Mutating a nanobody against the ribosomal silencing factor RsfS

The target is the ribosomal silencing factor RsfS from Pseudomonadota: MLTIEEKVLAVVAALEDIKANDICVLDTSKKSPMFERMVIASANSPRQTRALADHVSKQLKSRGEQILSVEGEESGEWVLVDLGDVVVHVMQPAVRSYYQLEDLWSMRHLPPNATNEVK

The starting nanobody, numbered sequentially rather than by an antibody scheme, is: EVQLLESGGGLVQPGGSLRLSCAASGFTLNDYFMSWVRQAPGKGPEWVSGISKGSGRTYYADSVKGRFTISRDNSKNTLYLQMNSLRAEDTAVYYCARNFRHLLPFLYDYRGQGTLVTVSS

Computed backbone of the complex, before any changes:
């Protein structure tokens, strides 16, 4: 069983193996009751996004970690891998720029309708 | 058409309890991360609690942990918030919200009109 820090290092290494761009690790332990770390990275194509998420999943499974869920694989624009205390987002650059998840979790308060285009 | 309809709000004394309901239509509630968000008069919205799709892991803001319990009944397509040990600072309009991504409680695509909870002696 990996510590949170070991899990983050394994995630970052897996993302680097498949050449992810702009890897960002956020300590969310004081801002989110749902997870302790968020790892965000960019991919240049839907295929690379899926490959990154799949590689993260496989590398963490090989270390005995459980993958709680994976979301967004069909489109490959934004794939989320839920590892429990660590959550990994792999996003196309345009999607990442639009949602700005880094800003969302770095704020002192969280915006109510941060948004979505429905609002 | 997606609709969320909150009910169960009212006036309650400090230390009292209320159970809020959110009837969902137009989608299967169990397929989405669902949240309760509240907005006190003159303040910005505050995320209160969430429940994950599928297995239903639950999450709470520190301000309500131990006092509030989120749940859902998939057969009724209804989300609940059991609020115990209510305090004056819990006074707010409470909304249920459908989040469009797992574990991103502040990114929602639909919410209801809200139900008012007033905690006053």
């Amino acid at each position: 069983m990996l510590t949170i820090e070991e899990k983050v290092l394994a995630v970052v290494a897996a993302l680097e193996d498949i050449k992810a761009n702009d890897i960002c690790v956020l300590d969310t332990s004081k801002k989110s009751p749902m997870f302790e770390r968020m790892v965000i990275a960019s991919a240049n194509s839907p295929r690379q996004t899926r490959a990154l998420a799949d590689h993260v999943s496989k590398q963490l499974k090989s270390r005995g970690e459980q993958i709680l869920s994976v979301e967004g694989e069909e489109s490959g624009e934004w794939v989320l891998v839920d590892l429990g205390d660590v959550v990994v987002h792999v996003m196309q650059p345009a999607v990442r720029s639009y949602y700005q998840l880094e800003d969302l979790w770095s704020m002192r308060h969280l915006p109510p309708n941060a948004t979505n285009e429905v609002k | 058409e997606v609709q969320l309809l909150e009910s169960g709000g009212g006036l309650v004394q400090p230390g009292g309890s209320l159970r809020l309901s959110c009837a969902a239509s137009g989608f299967t509630l169990n397929d989405y991360f669902m949240s309760w968000v509240r907005q006190a008069p003159g303040k910005g919205p505050e995320w209160v609690s969430g429940i994950s799709k599928g297995s239903g892991r639950t999450y709470y803001a520190d301000s309500v942990k131990g006092r509030f319990t989120i749940s859902r009944d998939n057969s009724k397509n209804t989300l609940y918030l059991q609020m115990n040990s209510l305090r004056a600072e819990d006074t707010a309009v409470y909304y249920c919200a459908r989040n469009f991504r797992h574990l991103l409680p502040f990114l929602y695509d639909y919410r209801g009109q809200g139900t008012l909870v007033t905690v006053s002696s």

All structures and binding outcomes here are predictions from modeled complexes, not measurements.

Problem: Would Arg101Lys and His102Gln, both in the binder's CDR3 loop, strengthen its grip on the target?

Solution: Yes, predicted binding strengthens. Like arginine, Lys101 lies against target Glu71 and Trp78 and hydrogen bonds to the Trp78 backbone, and it also reaches Leu80. Gln102 gives up histidine's contacts with target Leu80 and Asp82 and settles against Glu71, keeping its backbone hydrogen bond there. Neither mutation can be credited alone. This variant becomes the template, the best design so far, on which the next step builds.

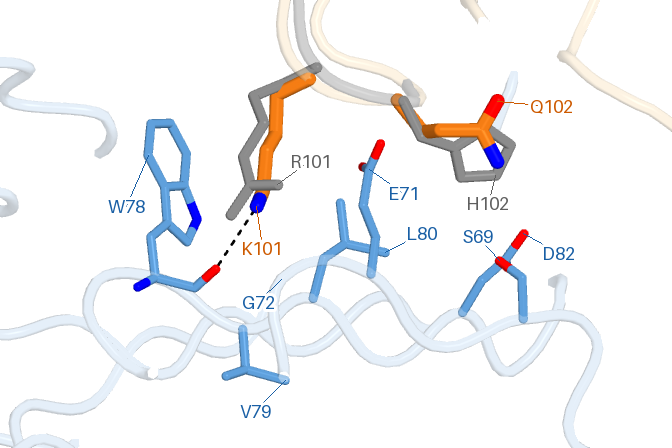
Arg101Lys and His102Gln near target Glu71, Trp78 and Asp82, with old side chains gray, new ones orange and target residues blue. Each close-up shows one of several predicted models, with close polar atoms joined by dashes; the text counts only contacts that most of the models share.

Problem: Is the Phe106Gln variant, changed in CDR3, a stronger binder?

Solution: Yes, it is predicted to be stronger. Phenylalanine rests on target Leu110 and Pro111. Glutamine keeps Pro111, meets target Leu104 and Trp105, and hydrogen bonds to that leucine's backbone. Its amide probably supplies an anchor that a phenyl ring cannot. Gln106 joins the template.

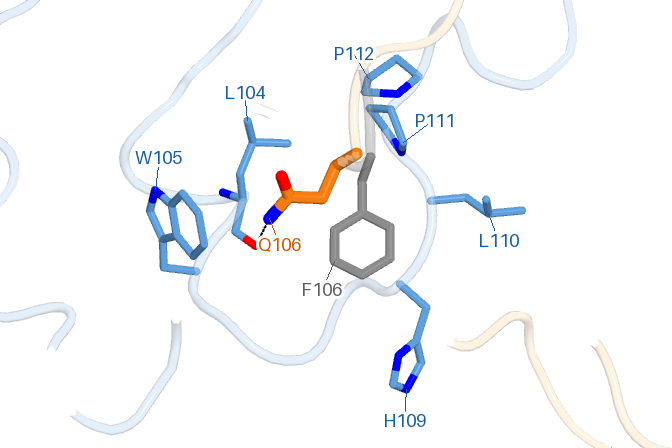
Phe106Gln beside target Leu104, Trp105 and Pro111.

Problem: What would you expect from Phe100Met with Leu103Trp in CDR3?

Solution: Expect much weaker binding. In the template, Phe100 touches target Tyr99, while Leu103 sits among target Met34, Phe35 and Asp82. The variant cannot be placed reliably on the target. Tryptophan may be too bulky for the leucine's site, though methionine could share the blame. The template stays.

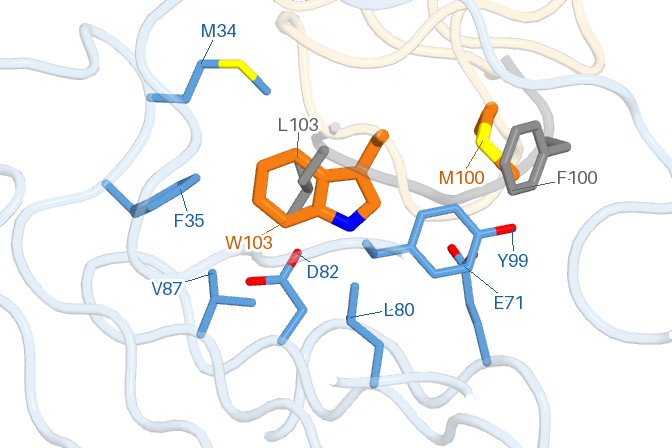
Leu103Trp and Phe100Met with target Met34, Phe35, Asp82 and Tyr99.

Problem: Tell me whether the CDR3 pair Lys101Met and Gln106Tyr affects binding.

Solution: It seems to: predicted binding weakens sharply. Methionine still touches target Trp78 and Leu80 but loses lysine's salt bridge to Glu71 and hydrogen bond to the Trp78 backbone. Tyrosine loses glutamine's contacts and only grazes target Arg108, and the binder shifts position. Losing polar anchors at both sites is a likely cause. Neither mutation is kept.

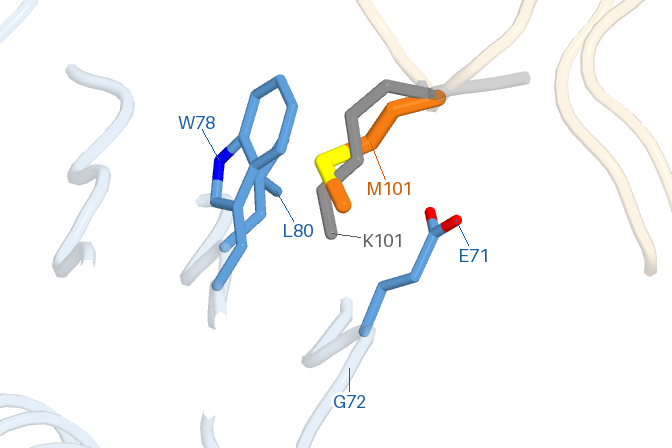
Lys101Met near target Glu71, Trp78 and Leu80.

Problem: Would Lys101His with Leu104Trp, both in CDR3, tighten the grip?

Solution: No, the modeled grip is far weaker, and no dependable complex emerges. Histidine is shorter than lysine and mostly neutral, so it may fail to pair with target Glu71. Binder Leu104 is surrounded by target Trp78, His89, Leu101 and Trp105, where tryptophan may not fit. Either could explain the loss, and the template is unchanged.

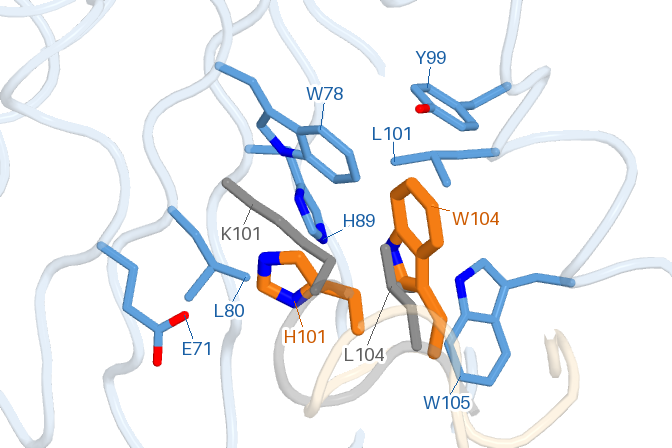
Leu104Trp and Lys101His among target Glu71, Trp78, His89 and Trp105.

Problem: Does the variant with Lys101Ile and Gln106Trp in CDR3 bind more strongly?

Solution: No, it is predicted to bind far more weakly. Lys101 and Gln106 each hydrogen bond to the target's backbone, and the lysine also pairs with target Glu71. The hydrophobic replacements presumably cannot reproduce this, although their placement is too uncertain to show it. Both are dropped.

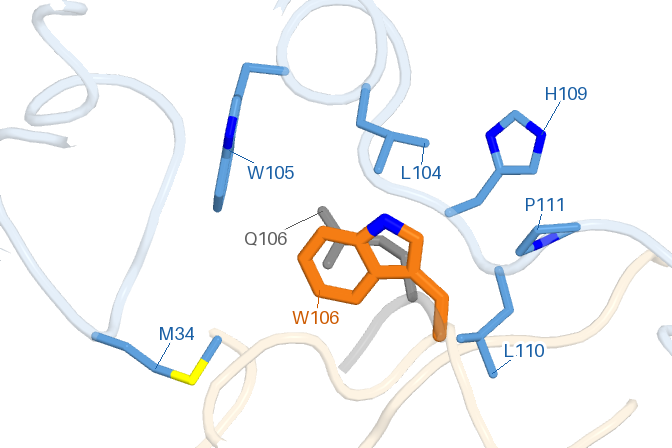
Gln106Trp near target Leu104, Trp105 and Pro111.

Problem: What would you expect if Leu104Val were applied to the binder's CDR3?

Solution: Expect stronger binding, probably. Leucine presses against target Trp78, His89, Leu101 and Trp105, which the smaller valine only brushes. Meanwhile, binder Leu103 gains contact with target Val87, and binder Leu107 with target Trp78. Trimming this side chain may let its neighbors settle closer. Val104 enters the template.

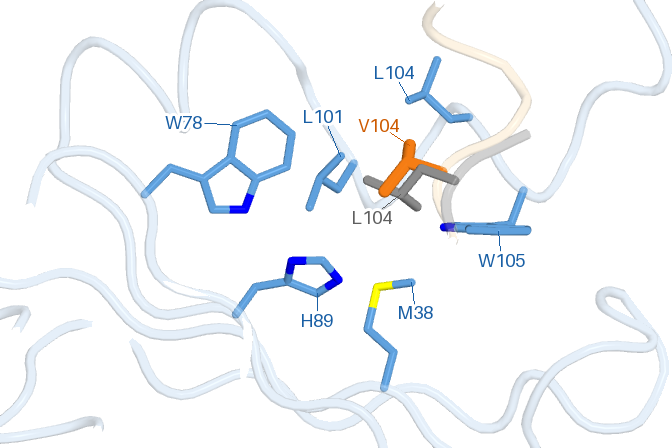
Leu104Val among target Trp78, His89, Leu101 and Trp105.

Problem: Tell me whether Leu103Val with Asp109Ile, both in CDR3, changes binding.

Solution: It appears to: computed binding falls steeply, with no trustworthy arrangement of the complex. Leu103 contacts target Met34, Asp82 and Val87, whereas Asp109 scarcely reaches target Ala114. That makes the shortened side chain at 103 the likelier cause, but this step does not separate the two. The template stands.

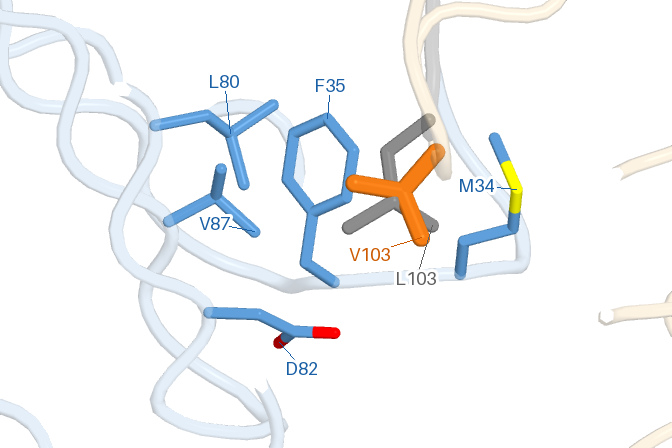
Leu103Val with target Met34, Phe35, Asp82 and Val87.

Problem: Would Lys53Arg in CDR2 strengthen the binder's hold?

Solution: No, predicted binding stays roughly where it was. Arginine preserves the salt bridge to target Glu71, lies against that residue and adds a hydrogen bond to the target's Val70 backbone. However, binder Lys101 loses its own bridge to Glu71, so gain and loss may cancel. The template retains Lys53.

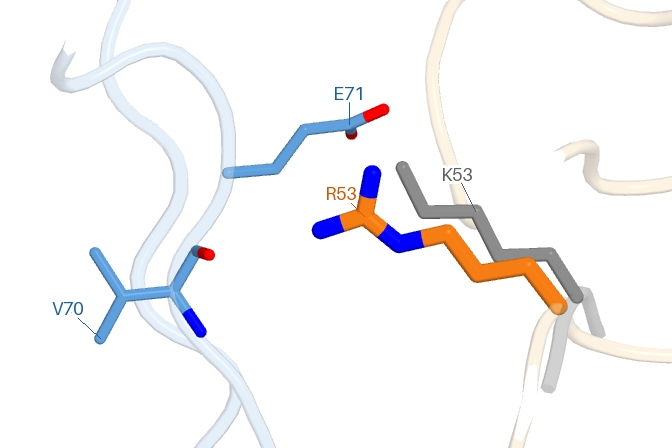
Lys53Arg beside target Val70 and Glu71.

Problem: Is the variant carrying Lys101Met alone a stronger binder?

Solution: No, it is modeled as a much weaker one. Methionine lies along target Glu71, Trp78 and Leu80 just as lysine does, but forms neither the salt bridge nor the hydrogen bond to the Trp78 backbone. A new contact between binder Phe100 and target Trp78 does not compensate. This points to lysine's charged tip as the important part, and Lys101 stays.

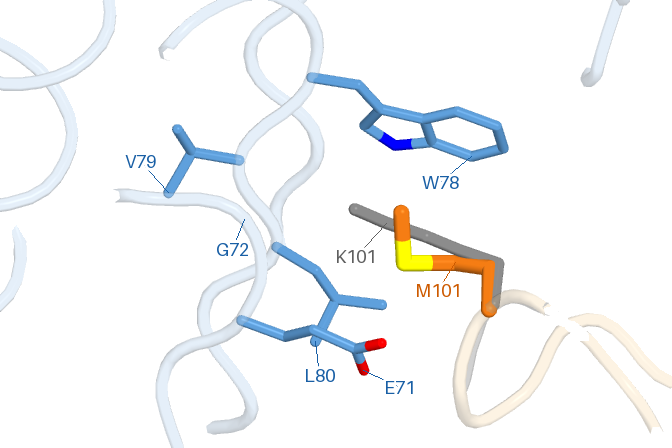
Lys101Met alongside target Glu71, Trp78 and Leu80.

Problem: What would you expect from Leu103Ile in CDR3?

Solution: Expect far weaker binding. Leucine fits against target Met34, Asp82 and Val87, yet its isomer leaves the binder without a convincing position. Since size and hydrophobicity hardly change, shape is the likely issue: isoleucine branches next to the backbone, which may disturb the loop or its fit. The template keeps leucine.

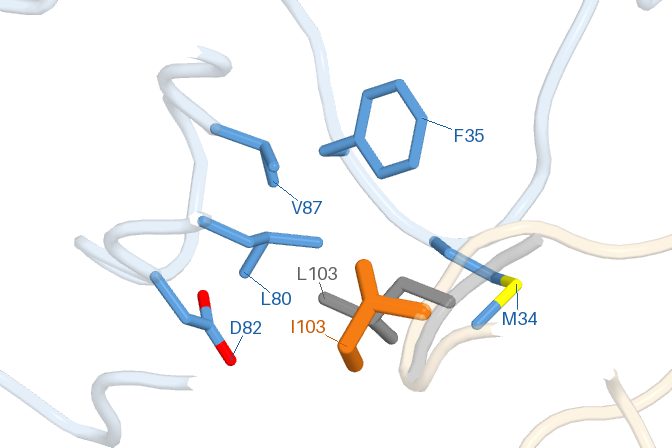
Leu103Ile near target Met34, Phe35, Asp82 and Val87.

Problem: Tell me whether Leu103Asp with Pro105Glu in CDR3 affects binding.

Solution: It seems to: predicted binding is much poorer, and the complex is ill defined. Aspartate would put a negative charge where leucine meets target Met34, Val87 and the acidic Asp82. Glutamate replaces a proline resting on target Met34 and Trp105. Charge repulsion and the cost of burying acids are both plausible causes. Neither mutation carries forward.

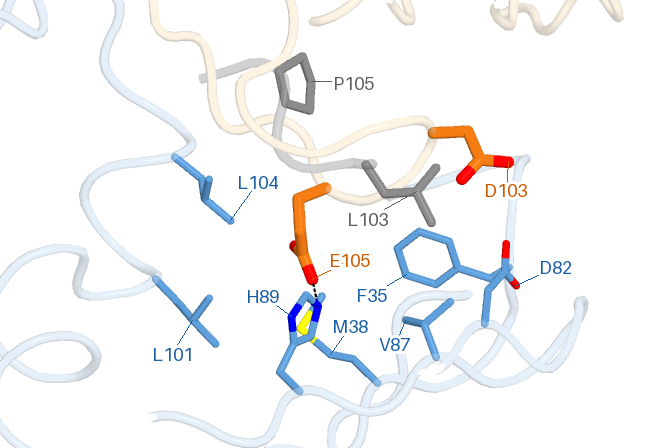
Leu103Asp and Pro105Glu with target Phe35, Asp82, Val87 and His89.

Problem: Would Phe33Leu in CDR1, together with Pro105Val in CDR3, improve the grip?

Solution: No, the computed grip weakens greatly. Phe33 has only a glancing contact with target Met34, and leucine makes no lasting one. Val105 keeps proline's contact with Met34 but loses target Trp105, while the binder's framework Trp47 also comes off Met34. The pair seems to loosen this hydrophobic cluster, so the template remains as it is.

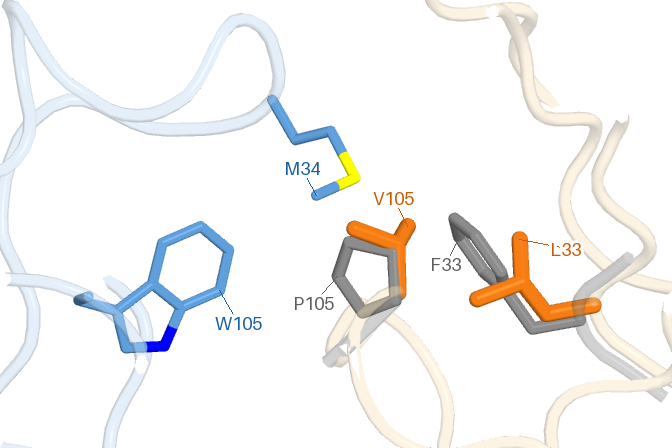
Pro105Val and Phe33Leu near target Met34 and Trp105.

Problem: Is the binder stronger with Gln106Tyr alone?

Solution: No, it is predicted to be far weaker. Glutamine hydrogen bonds to the backbone of target Leu104 and nestles against it and Trp105. Tyrosine merely skims target Leu104 and Met107. Elsewhere, binder Arg57 and Lys101 lose their salt bridges, and binder Leu107 leaves target Leu104, suggesting that the ring unsettles the wider interface. Gln106 is retained.

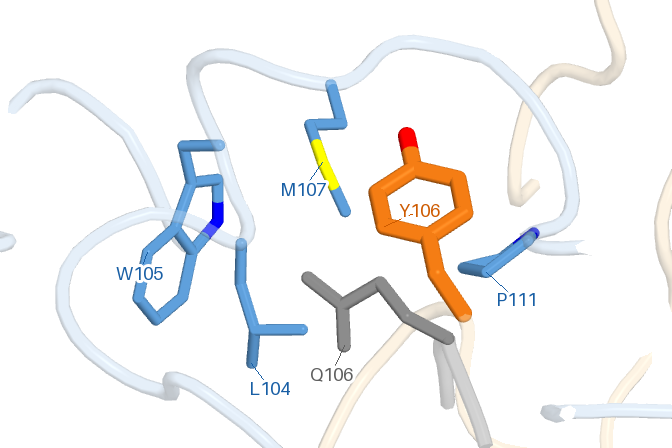
Gln106Tyr beside target Leu104, Trp105 and Met107.

Problem: What would you expect if Leu103Gly were made in CDR3?

Solution: Expect much weaker binding, with no clear placement on the target. Glycine removes the side chain that contacts target Met34, Asp82 and Val87, and it makes the backbone more flexible. Together with the isoleucine result, this suggests that the site needs both leucine's bulk and its shape. The mutation is discarded.

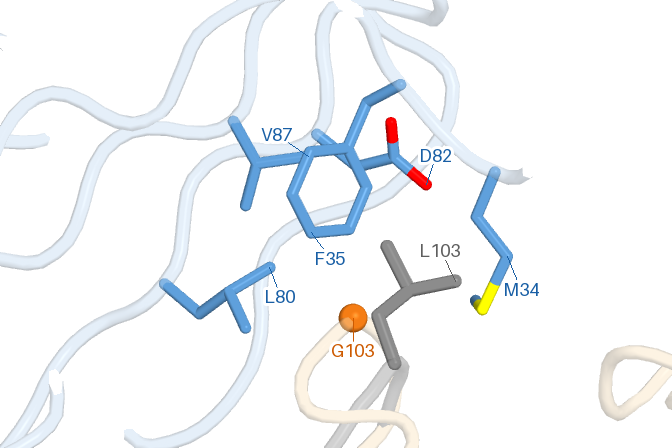
Leu103Gly among target Met34, Phe35, Asp82 and Val87.

Problem: Tell me whether Lys53Arg in CDR2, combined with Phe100Leu in CDR3, affects binding.

Solution: It seems to: predicted binding improves. Arg53 again keeps the salt bridge to target Glu71 and adds a hydrogen bond to the Val70 backbone. Leu100 only grazes target Tyr99, on which phenylalanine rests. Because Lys53Arg alone changes little on this template, the gain probably comes from Phe100Leu or the combination, though the contacts do not explain how. Both join the template.

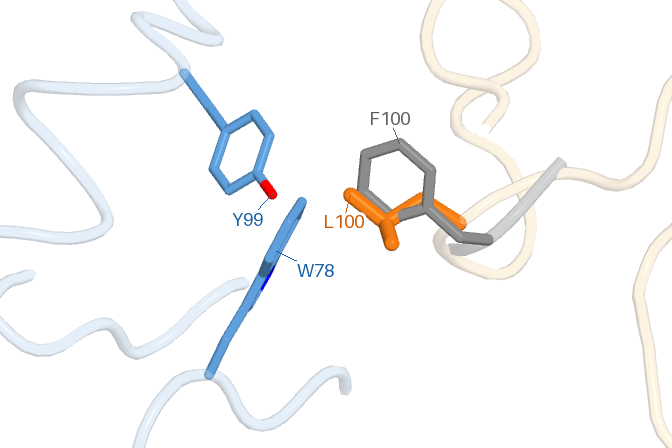
Phe100Leu near target Trp78 and Tyr99.

Problem: Would Phe33Leu in CDR1 with Leu107Lys in CDR3 strengthen the grip?

Solution: No, modeled binding drops sharply, and the binder's position becomes uncertain. Leu107 lies against target Trp78, Tyr99 and Leu104, a hydrophobic patch likely to disfavor a charge. Phe33 hardly meets target Met34, but its replacement appears in an earlier weakened variant too and may contribute. The template is unchanged.

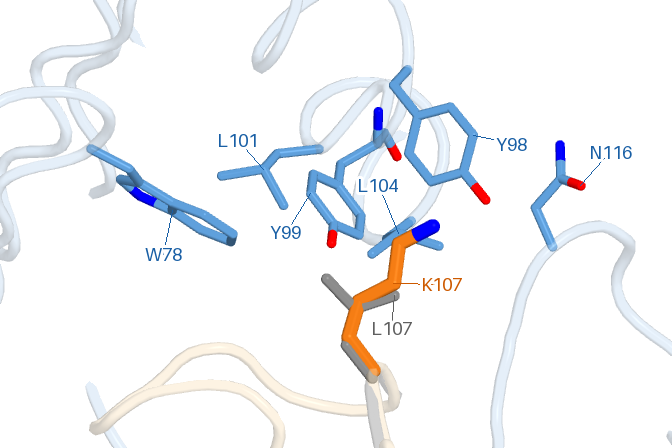
Leu107Lys, overlaid on the template's pose, with target Trp78, Tyr99 and Leu104.

Problem: Is the Lys101Phe variant, changed in CDR3, a stronger binder?

Solution: No, its predicted binding is much weaker. Like methionine, phenylalanine covers target Glu71, Trp78 and Leu80 without the salt bridge or the hydrogen bond. Binder Arg57 gains a contact with target Leu68, but packing apparently cannot replace those polar bonds. Lys101 stays.

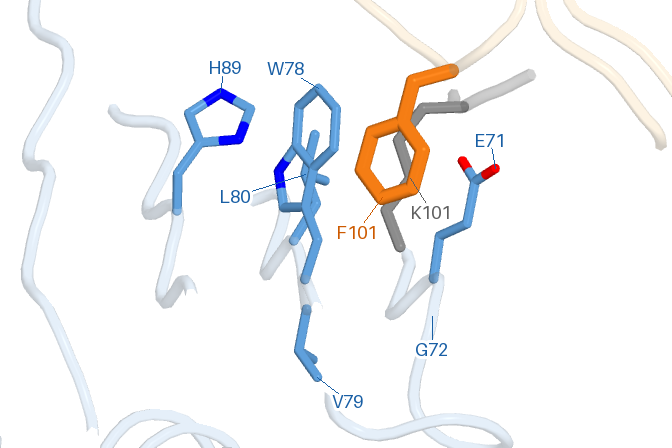
Lys101Phe alongside target Glu71, Trp78 and Leu80.

Problem: What would you expect from Arg53Tyr with Arg57Asn in CDR2?

Solution: Expect far weaker binding. The arginines form salt bridges with target Glu71 and Asp82, respectively. Tyr53 only brushes Glu71 and loses the hydrogen bond to target Val70, while Asn57 finds no stable partner. Binder Lys101 also loses its bridge to Glu71. Removing positive charge opposite this acidic surface is the probable cause. Neither mutation is adopted.

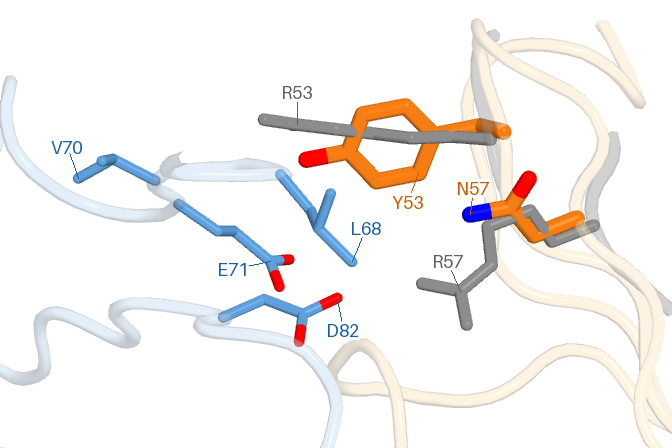
Arg53Tyr and Arg57Asn near target Val70, Glu71 and Asp82.

The best design overall is the template as it now stands: EVQLLESGGGLVQPGGSLRLSCAASGFTLNDYFMSWVRQAPGKGPEWVSGISRGSGRTYYADSVKGRFTISRDNSKNTLYLQMNSLRAEDTAVYYCARNLKQLVPQLYDYRGQGTLVTVSS

It carries Lys53Arg, Phe100Leu, Arg101Lys, His102Gln, Leu104Val and Phe106Gln. It is predicted to bind far better than the starting nanobody, and its interface is modeled with confidence.

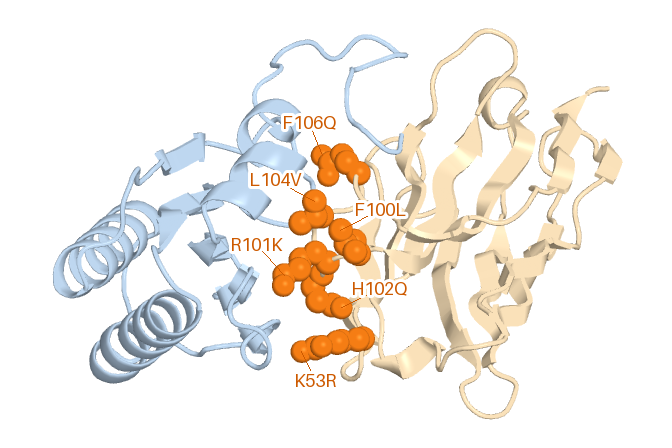
The final complex, with the target pale blue, the binder pale orange and side chains that differ from the start as orange spheres.

Against RsfS, the predictions favor positive charges facing the acidic residues of the target's strands: binder Arg53 and Lys101 at Glu71, and binder Arg57 at Asp82. Lys101 also hydrogen bonds to the target's Trp78 backbone, and the backbone of binder Gln102 bonds to Glu71.

They also favor closely fitted hydrophobic side chains. Binder Leu103 sits among target Met34, Phe35 and Val87, with binder Trp47, Tyr59 and Pro105 gathered around Met34. Binder Leu107 covers target Trp78, Tyr99 and Leu104. Smaller can be better, as with valine at binder position 104 and, alongside Arg53, leucine at 100. At 106, glutamine is preferred to an aromatic ring against target Leu104 and Trp105.

The predictions argue against hydrophobic replacements for Lys101 and against reshaping or removing the Leu103 side chain. On the less certain evidence of paired mutations, they also disfavor extra bulk at binder position 104, replacing Pro105, putting charges into the hydrophobic contacts and stripping CDR2 of its positive charge.